# A nanobody against a Myxococcia glyoxalase

The target is a glyoxalase from Myxococcia, possibly one domain of the full protein. Its site combines a helical face with neighbouring strands and a short loop. The binder is a 115-residue nanobody, numbered sequentially along its chain rather than by an antibody scheme.

Target sequence: MIEHVSLRCSDSKASRRFYERALKPLGYRCDMKYGDSFGFKDEAGRHDFWVTAGKVGTPTHVAFLAPSKAAIDAFHAAALKEGGKDNGEPGPREGYAAYAAFAFDLDGNNVEAVLWESAPAASGRKRPAAAGKRKKKVARR

Starting nanobody: QVQLQESGGGLVQAGGSLRLSCAVSGITVSEAGMYWYRQAPGKQRELVAIIYRSGAAYYADSAKGRFTISRDNTKNTVYLQMDNLKPEDTAVYYCNAFPQRQEYWGQGTQVTVSS

In silico complex, binder last:
């Protein structure tokens, strides 16, 4: 289990707003601040996601579990409203029995919301992170 | 060959209405999310409305309660009904889609709202 992730951002106030809006449908709230860092608490009370002001390096990928397809639709719409860019519309992912959406945040990080639909055949799921990111970069130049 | 073509723009007085159309060819309109953006002079292009493949619709705060996105699968067309128009809605409006991971834009249609 990953205990937490911290993403660097070029504008911590803008990224705080982006993630507050985009992650709200997934049950997250921003309730902690340490200097230029903002912490997000999930519905279980864990602060597992952070954004921190700093020099932005190579973009990365983070995926969040979503409680419903409607939450994933709302996540993607909110990300685009807050200045994110589409990187994979909400919808089924044929190769691994999931519903997912992807958006670039304000610094180009690939942010995903995912719902695993019905227990697929064991070990039949594939991680979308690298494939989606690579395919998105090629297709969405 | 995917093509998007907007129409229905024009000059309208504040408080008026317009319906924008986006004629889609090369794909089925219900098999991709469809997006409306706008760009006012000197401003960045901004999202206005989304209709996802599911039929769920989402709106920018500036559009909520005044604009309605819809689609007609028979005509392979997406619409943006714009009511209670304000001078701040003056912009070029663009239809956009990302079928098969390729981005497509229409040419845009000008909407001008006079006070």

At the outset, the binder's CDR2 and framework Leu47 lie along the target helix spanning Asp73 to Lys81. CDR1 meets the target's Leu80 and Glu89, and CDR3 reaches its Asp86.

All structures here are computed, and each substitution's effect is inferred from those predictions, not measured. Each candidate is made from, and compared with, the best design so far: the incumbent.

## CDR1 and the middle of the site

The binder's Gly33 hydrogen-bonds through its backbone to the target's Glu89. Would you expect histidine in place of Gly33 to loosen the binder's hold?

Yes, the predicted hold is far looser, and no reliable bound arrangement emerges. Glycine probably lets the backbone approach Glu89 closely, leaving little room for a ring.

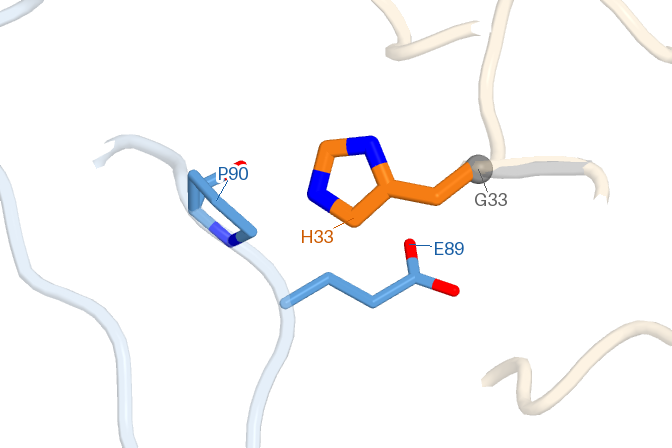
Histidine (orange) in place of Gly33 (gray), overlaid on the incumbent's pose, with target Glu89 and Pro90 in blue. The close-ups each come from a single predicted structure, whose polar contacts are dashed; the discussion ignores those that don't recur across predictions.

The binder's Tyr35 rests on the target's Leu80 and hydrogen-bonds to Glu89. Can you tell whether tryptophan in place of Tyr35 improves affinity?

Predicted affinity drops sharply, and the complex becomes uncertain. Tryptophan is aromatic too, but it is bulkier and lacks the hydroxyl that likely reaches Glu89.

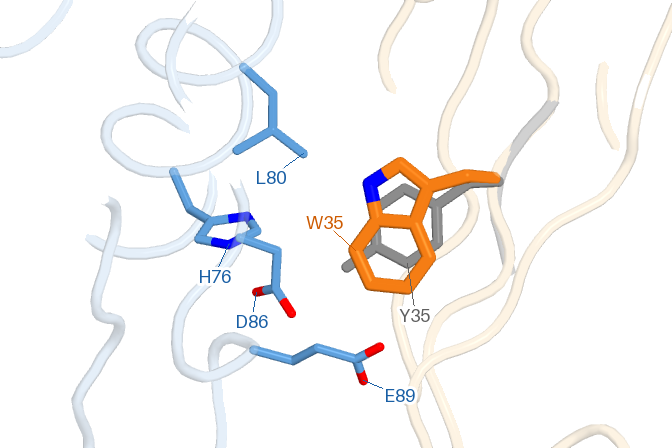
Tryptophan in place of Tyr35, overlaid near target His76, Leu80, Asp86 and Glu89.

In CDR2, Tyr52 nestles against the target's Asp73, His76, Ala77 and Pro90, hydrogen-bonding to His76 and the Ala77 backbone. What do you predict for target engagement with tryptophan in place of Tyr52?

Modelled engagement is much weaker, with no dependable placement of the binder. The wider indole probably cannot reproduce tyrosine's fit and hydrogen bonding between helix and loop.

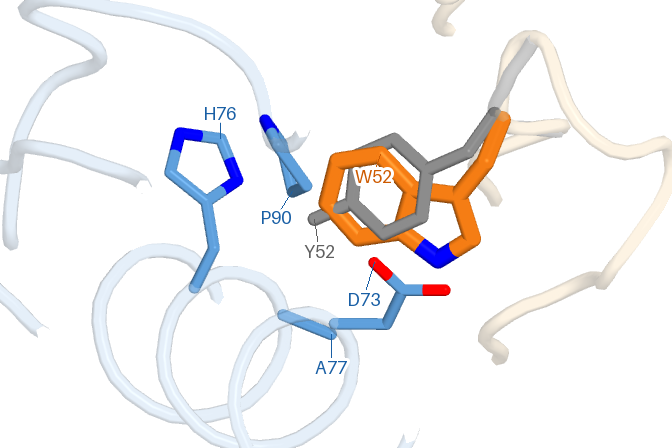
Tryptophan in place of Tyr52, overlaid near target Asp73, His76, Ala77 and Pro90.

## The periphery of CDR2 and CDR3

The binder's Tyr59, at the end of CDR2, makes no lasting contact with the target. Does leucine in place of Tyr59 make the association less stable?

Yes, the computed association is less stable, and its geometry is unresolved. Contacts do not explain this, though an indirect effect on CDR2's shape is possible.

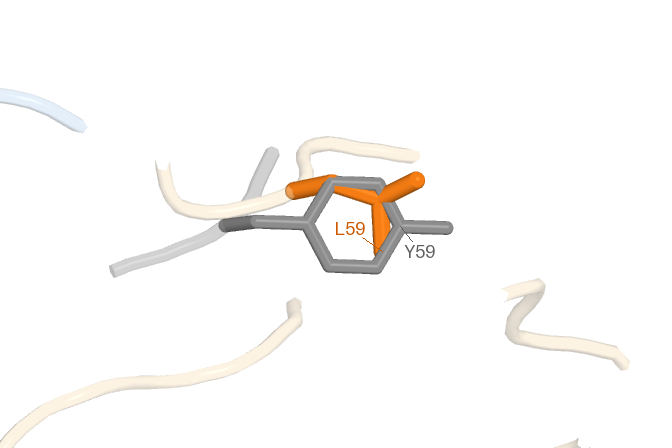
Leucine in place of Tyr59, with no target residue close enough to show.

Arg101, in CDR3, only grazes Ala131, Gly132 and Lys135 in the target's tail. Does valine in place of Arg101 impair binding?

No, predicted binding is about the same, and the incumbent stays. Valine lies against the target's Arg141 and the binder shifts. Its Arg53 now meets target Pro92, its Ser54 hydrogen-bonds to Asp73, and its Tyr59 backbone bonds to Lys81. Extra contacts evidently need not add up to a better design.

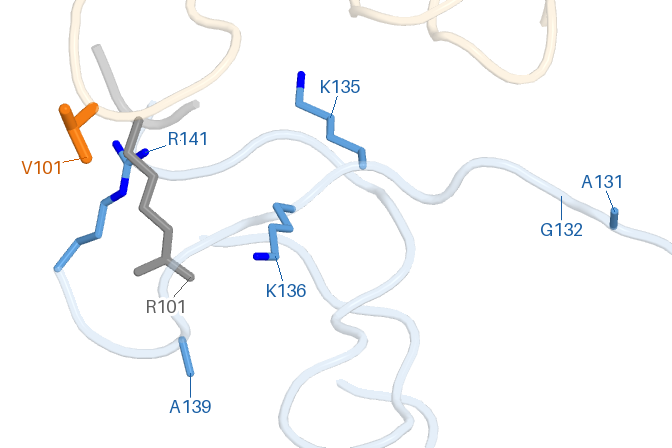
Valine in place of Arg101, with target Ala131, Gly132, Lys135, Lys136, Ala139 and Arg141.

Also in CDR3, Glu103 has no consistent partner on the target. What happens to binding with tryptophan in place of Glu103?

It is predicted to become much weaker, and the binder finds no trustworthy position. No lost contact accounts for this; the large ring may disturb the base of CDR3.

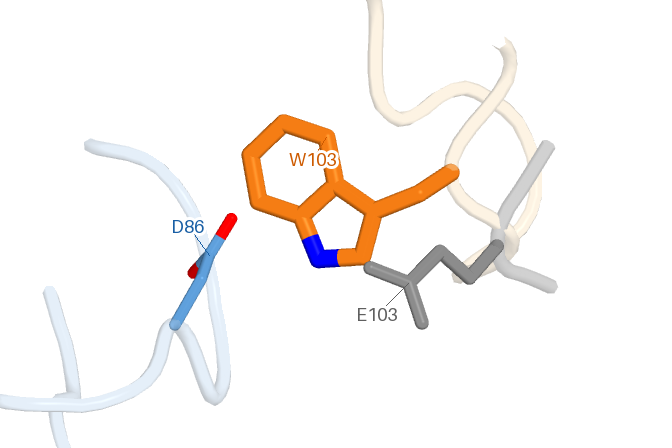
Tryptophan in place of Glu103, with target Asp86.

## CDR2 along the helix

Return to the binder's Tyr52, lodged between the target helix and Pro90. Would you expect asparagine in place of Tyr52 to loosen the hold?

Yes, the modelled hold loosens greatly, leaving the docking in doubt. Asparagine can form hydrogen bonds, but is probably too short to reach tyrosine's partners or fill its space.

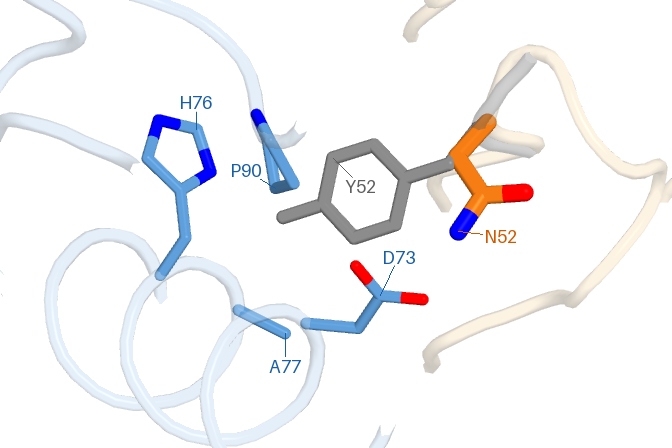
Asparagine in place of Tyr52, overlaid near target Asp73, His76, Ala77 and Pro90.

The binder's Tyr59 still has no regular contact with the target. Could you say whether proline in place of Tyr59 improves affinity?

Yes, predicted affinity improves, and this candidate becomes the incumbent. Proline has no regular target contact either, so the interface offers no explanation. Its ring restricts the backbone, as leucine cannot, and may favor a useful CDR2 conformation.

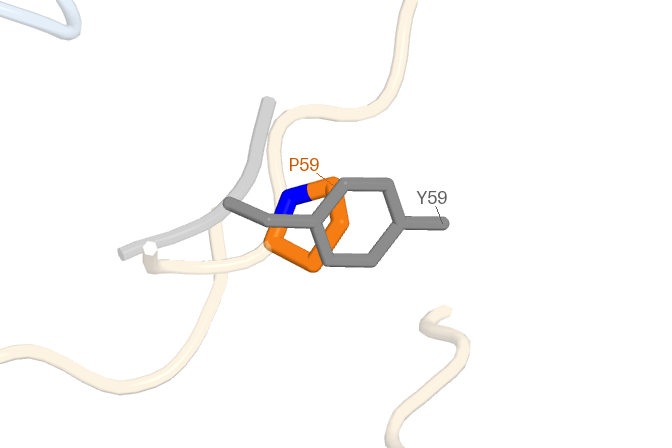
Proline in place of Tyr59, with no target residue near enough to draw.

Ile50, in CDR2, sits against the target's Ala77. How would you predict engagement to respond to threonine in place of Ile50?

Computed engagement is far weaker, and no convincing complex forms. Threonine keeps the branched shape but is smaller and polar, probably a poor cover for alanine's methyl group.

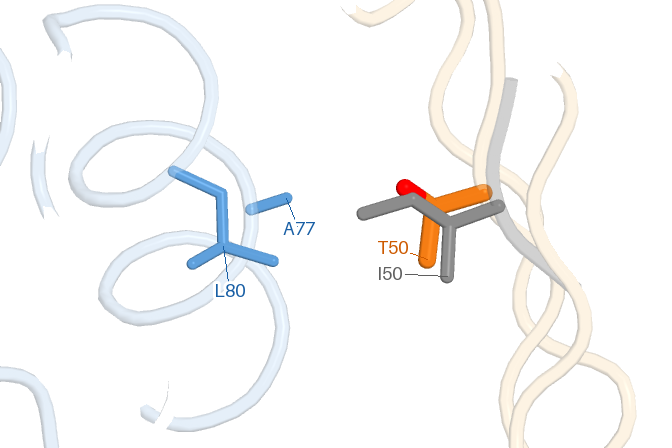
Threonine in place of Ile50, with target Ala77 and Leu80.

In the incumbent, Tyr52 touches the target's Asp73, His76 and Pro90 and keeps its hydrogen bonds to His76 and the Ala77 backbone. Does methionine in place of Tyr52 destabilize the association?

Yes, the predicted association is much less stable, with no clear binding mode. Methionine offers hydrophobic bulk without a flat ring or hydroxyl, which suggests that bulk alone is insufficient.

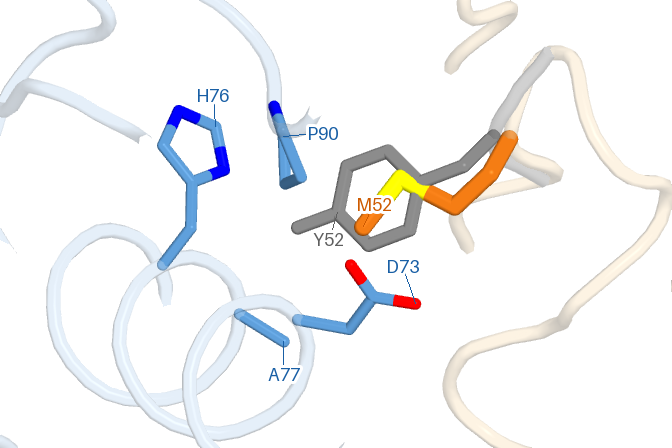
Methionine in place of Tyr52, overlaid near target Asp73, His76, Ala77 and Pro90.

The binder's Tyr58 lies across the target's Asp73, Ala74 and Ala77. Does phenylalanine in place of Tyr58 impair binding?

No, it improves predicted binding and joins Pro59 in the new incumbent. Phenylalanine covers the same residues, so the contacts alone do not explain the gain. The hydroxyl had no hydrogen bond to the target, and a less polar ring may suit these alanines better.

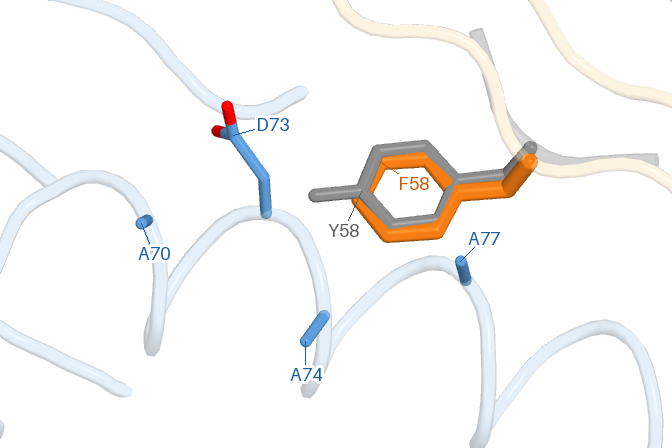
Phenylalanine in place of Tyr58, with target Ala70, Asp73, Ala74 and Ala77.

Among the target residues that the binder's Tyr52 touches is the acidic Asp73. What happens to binding with lysine in place of Tyr52?

Modelled binding weakens severely, and the binder's placement becomes unreliable. Any attraction to Asp73 apparently cannot replace the ring's packing and the hydrogen bonds.

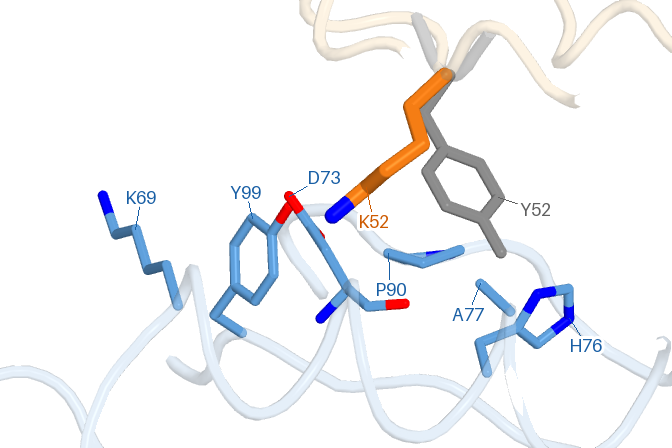
Lysine in place of Tyr52, overlaid near target Lys69, Asp73, His76, Ala77, Pro90 and Tyr99.

## Around the target's Asp86, Glu89 and Pro90

The incumbent's Tyr35 leans on the target's Leu80 and Glu89 and hydrogen-bonds to the latter. Would you expect phenylalanine in place of Tyr35 to loosen the hold?

Yes, the predicted hold is far looser. The ring still meets Leu80, but all contact with Glu89 disappears. Since only the hydroxyl is removed, its bond to the carboxylate is probably essential. The same chemical change helps at position 58, where no such bond is at stake.

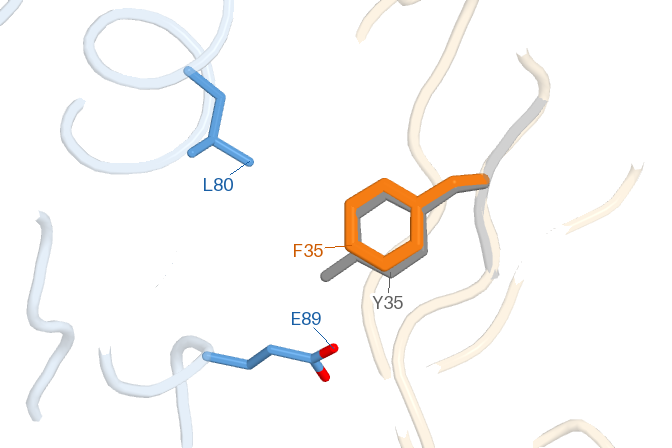
Phenylalanine in place of Tyr35, overlaid with the incumbent, beside target Leu80 and Glu89.

Ala56, in CDR2, just brushes the target's Asp73. Can you judge whether methionine in place of Ala56 improves affinity?

No, computed affinity drops. Methionine does reach the target's Asp73 and Pro90, and the binder's Phe98 settles against Asp86, so the contacts do not explain the loss. Crowding a carboxylate with a long nonpolar chain may cost more than it returns.

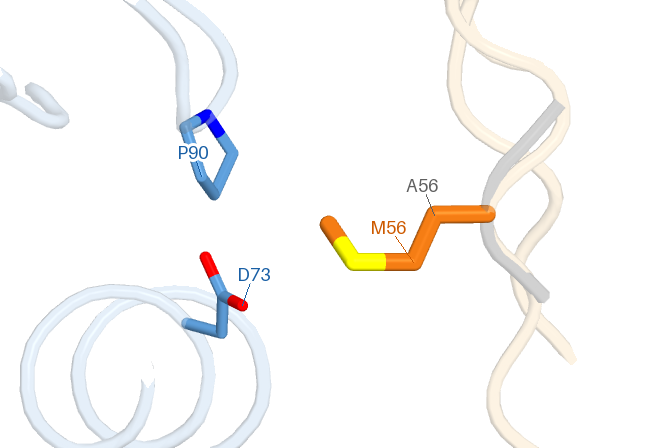
Methionine in place of Ala56, overlaid with the incumbent, beside target Asp73 and Pro90.

The binder's Tyr52 still spans from the target's Asp73, His76 and Ala77 to Pro90. What is your prediction for engagement with valine in place of Tyr52?

Expected engagement is much weaker, and no well-defined complex results. Short and nonpolar, valine probably leaves a gap, and its side chain cannot hydrogen-bond.

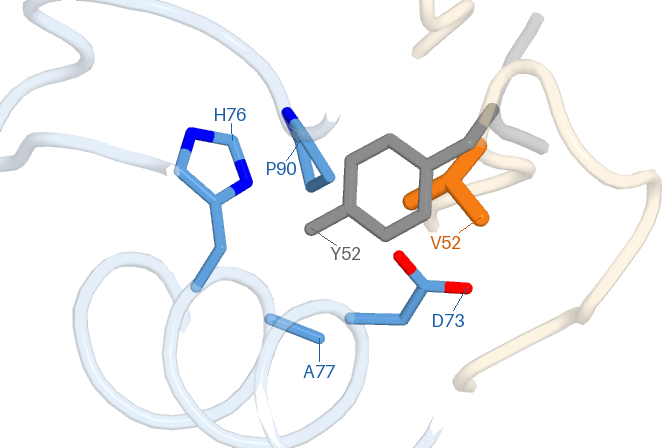
Valine in place of Tyr52, with target Asp73, His76, Ala77 and Pro90.

The backbone of the binder's Gly33 remains bonded to the target's negatively charged Glu89. Does lysine in place of Gly33 make the association less stable?

Yes, predicted stability falls steeply, and the bound arrangement is uncertain. The charges are complementary, but lysine, like histidine, probably does not fit.

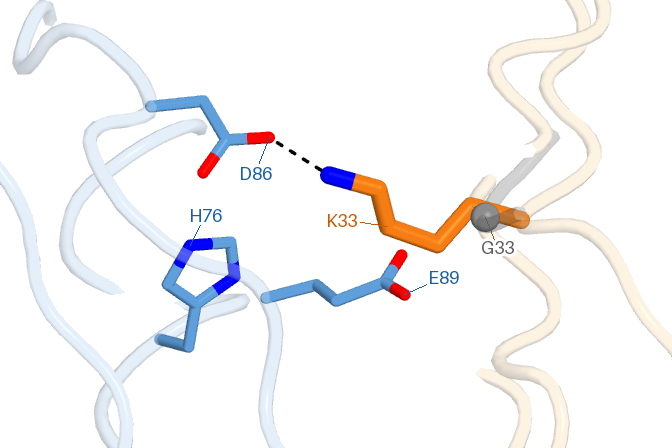
Lysine in place of Gly33, with target His76, Asp86 and Glu89.

Consider that same backbone contact with the target's Glu89. Does serine in place of Gly33 impair binding?

Yes, modelled binding is badly impaired. Serine keeps the backbone bond and adds its own hydrogen bond and packing with Glu89. However, the binder shifts, and its Tyr35 loses both packing and bonding to Glu89. The binder's Phe98 gains contact with target Asp86, while its Asp61 approaches the like-charged Glu82. Even a small side chain seems to displace a more valuable interaction.

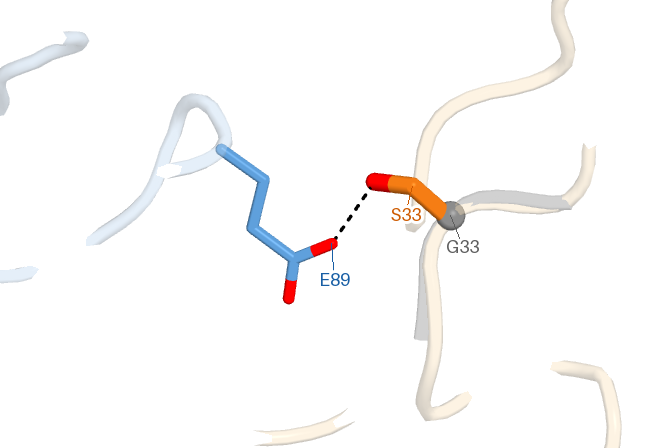
Serine in place of Gly33, overlaid with the incumbent, beside target Glu89.

In the incumbent's CDR3, Phe98 makes only glancing contact with the target's Asp86. What happens to binding with lysine in place of Phe98?

It is predicted to improve greatly, and this candidate becomes the incumbent. Lysine packs against Asp86, and the binder's Arg53 gains contact with target Pro92. A positive side chain likely suits this acidic patch better than a phenyl ring, although no salt bridge is identified.

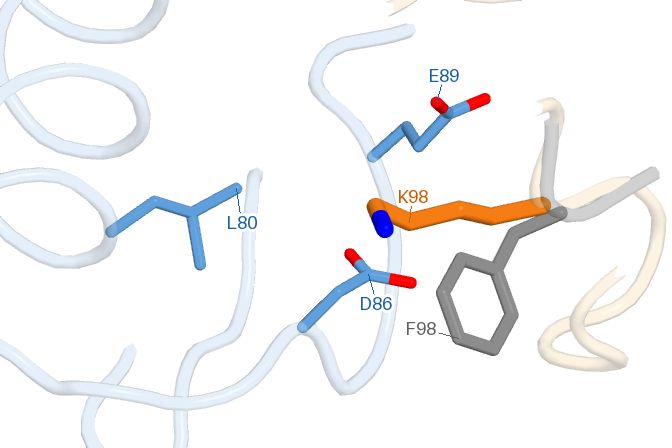
Lysine in place of Phe98, overlaid with the incumbent, beside target Leu80, Asp86 and Glu89.

## What this target wants

The best design carries phenylalanine in place of Tyr58, proline in place of Tyr59 and lysine in place of Phe98. Its modelled interface is confident, and its predicted binding is far better than the starting nanobody's.

Final nanobody: QVQLQESGGGLVQAGGSLRLSCAVSGITVSEAGMYWYRQAPGKQRELVAIIYRSGAAFPADSAKGRFTISRDNTKNTVYLQMDNLKPEDTAVYYCNAKPQRQEYWGQGTQVTVSS

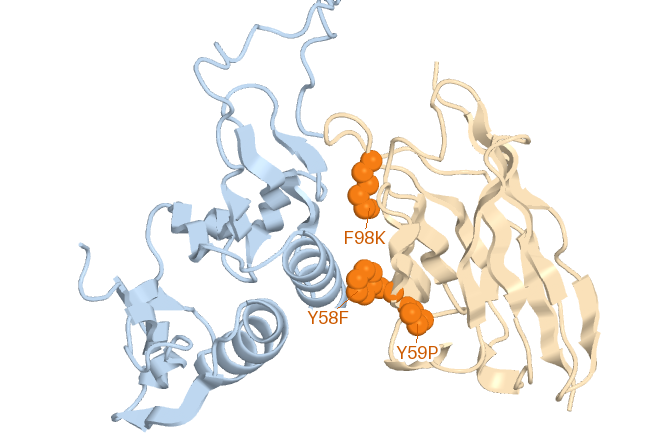
The final complex, with the target pale blue, the binder pale orange and the substituted side chains as orange spheres.

The predictions favor keeping the binder's Gly33 and Tyr35 around the target's Glu89, the first apparently for clearance and the second for its hydroxyl. They favor tyrosine at 52, between the helix and Pro90, over every alternative tried. The helix's alanines appear to want nonpolar partners, Ile50 and Phe58, while the acidic Asp86 suits Lys98. Proline at 59 helps without steady target contact.

Supporting contacts in the final model come from the binder's Leu47 on target Leu80 and Lys81, Arg53 on Pro92, Ser54 bonded to Asp73, and Arg101 against Asn87 and Gly88.

The predictions argue against a side chain at 33, losing the hydroxyl at 35, a smaller polar residue at 50, and methionine at 56. Leucine at 59 and tryptophan at 103 also fare poorly, so positions outside the contact surface cannot be assumed free to change.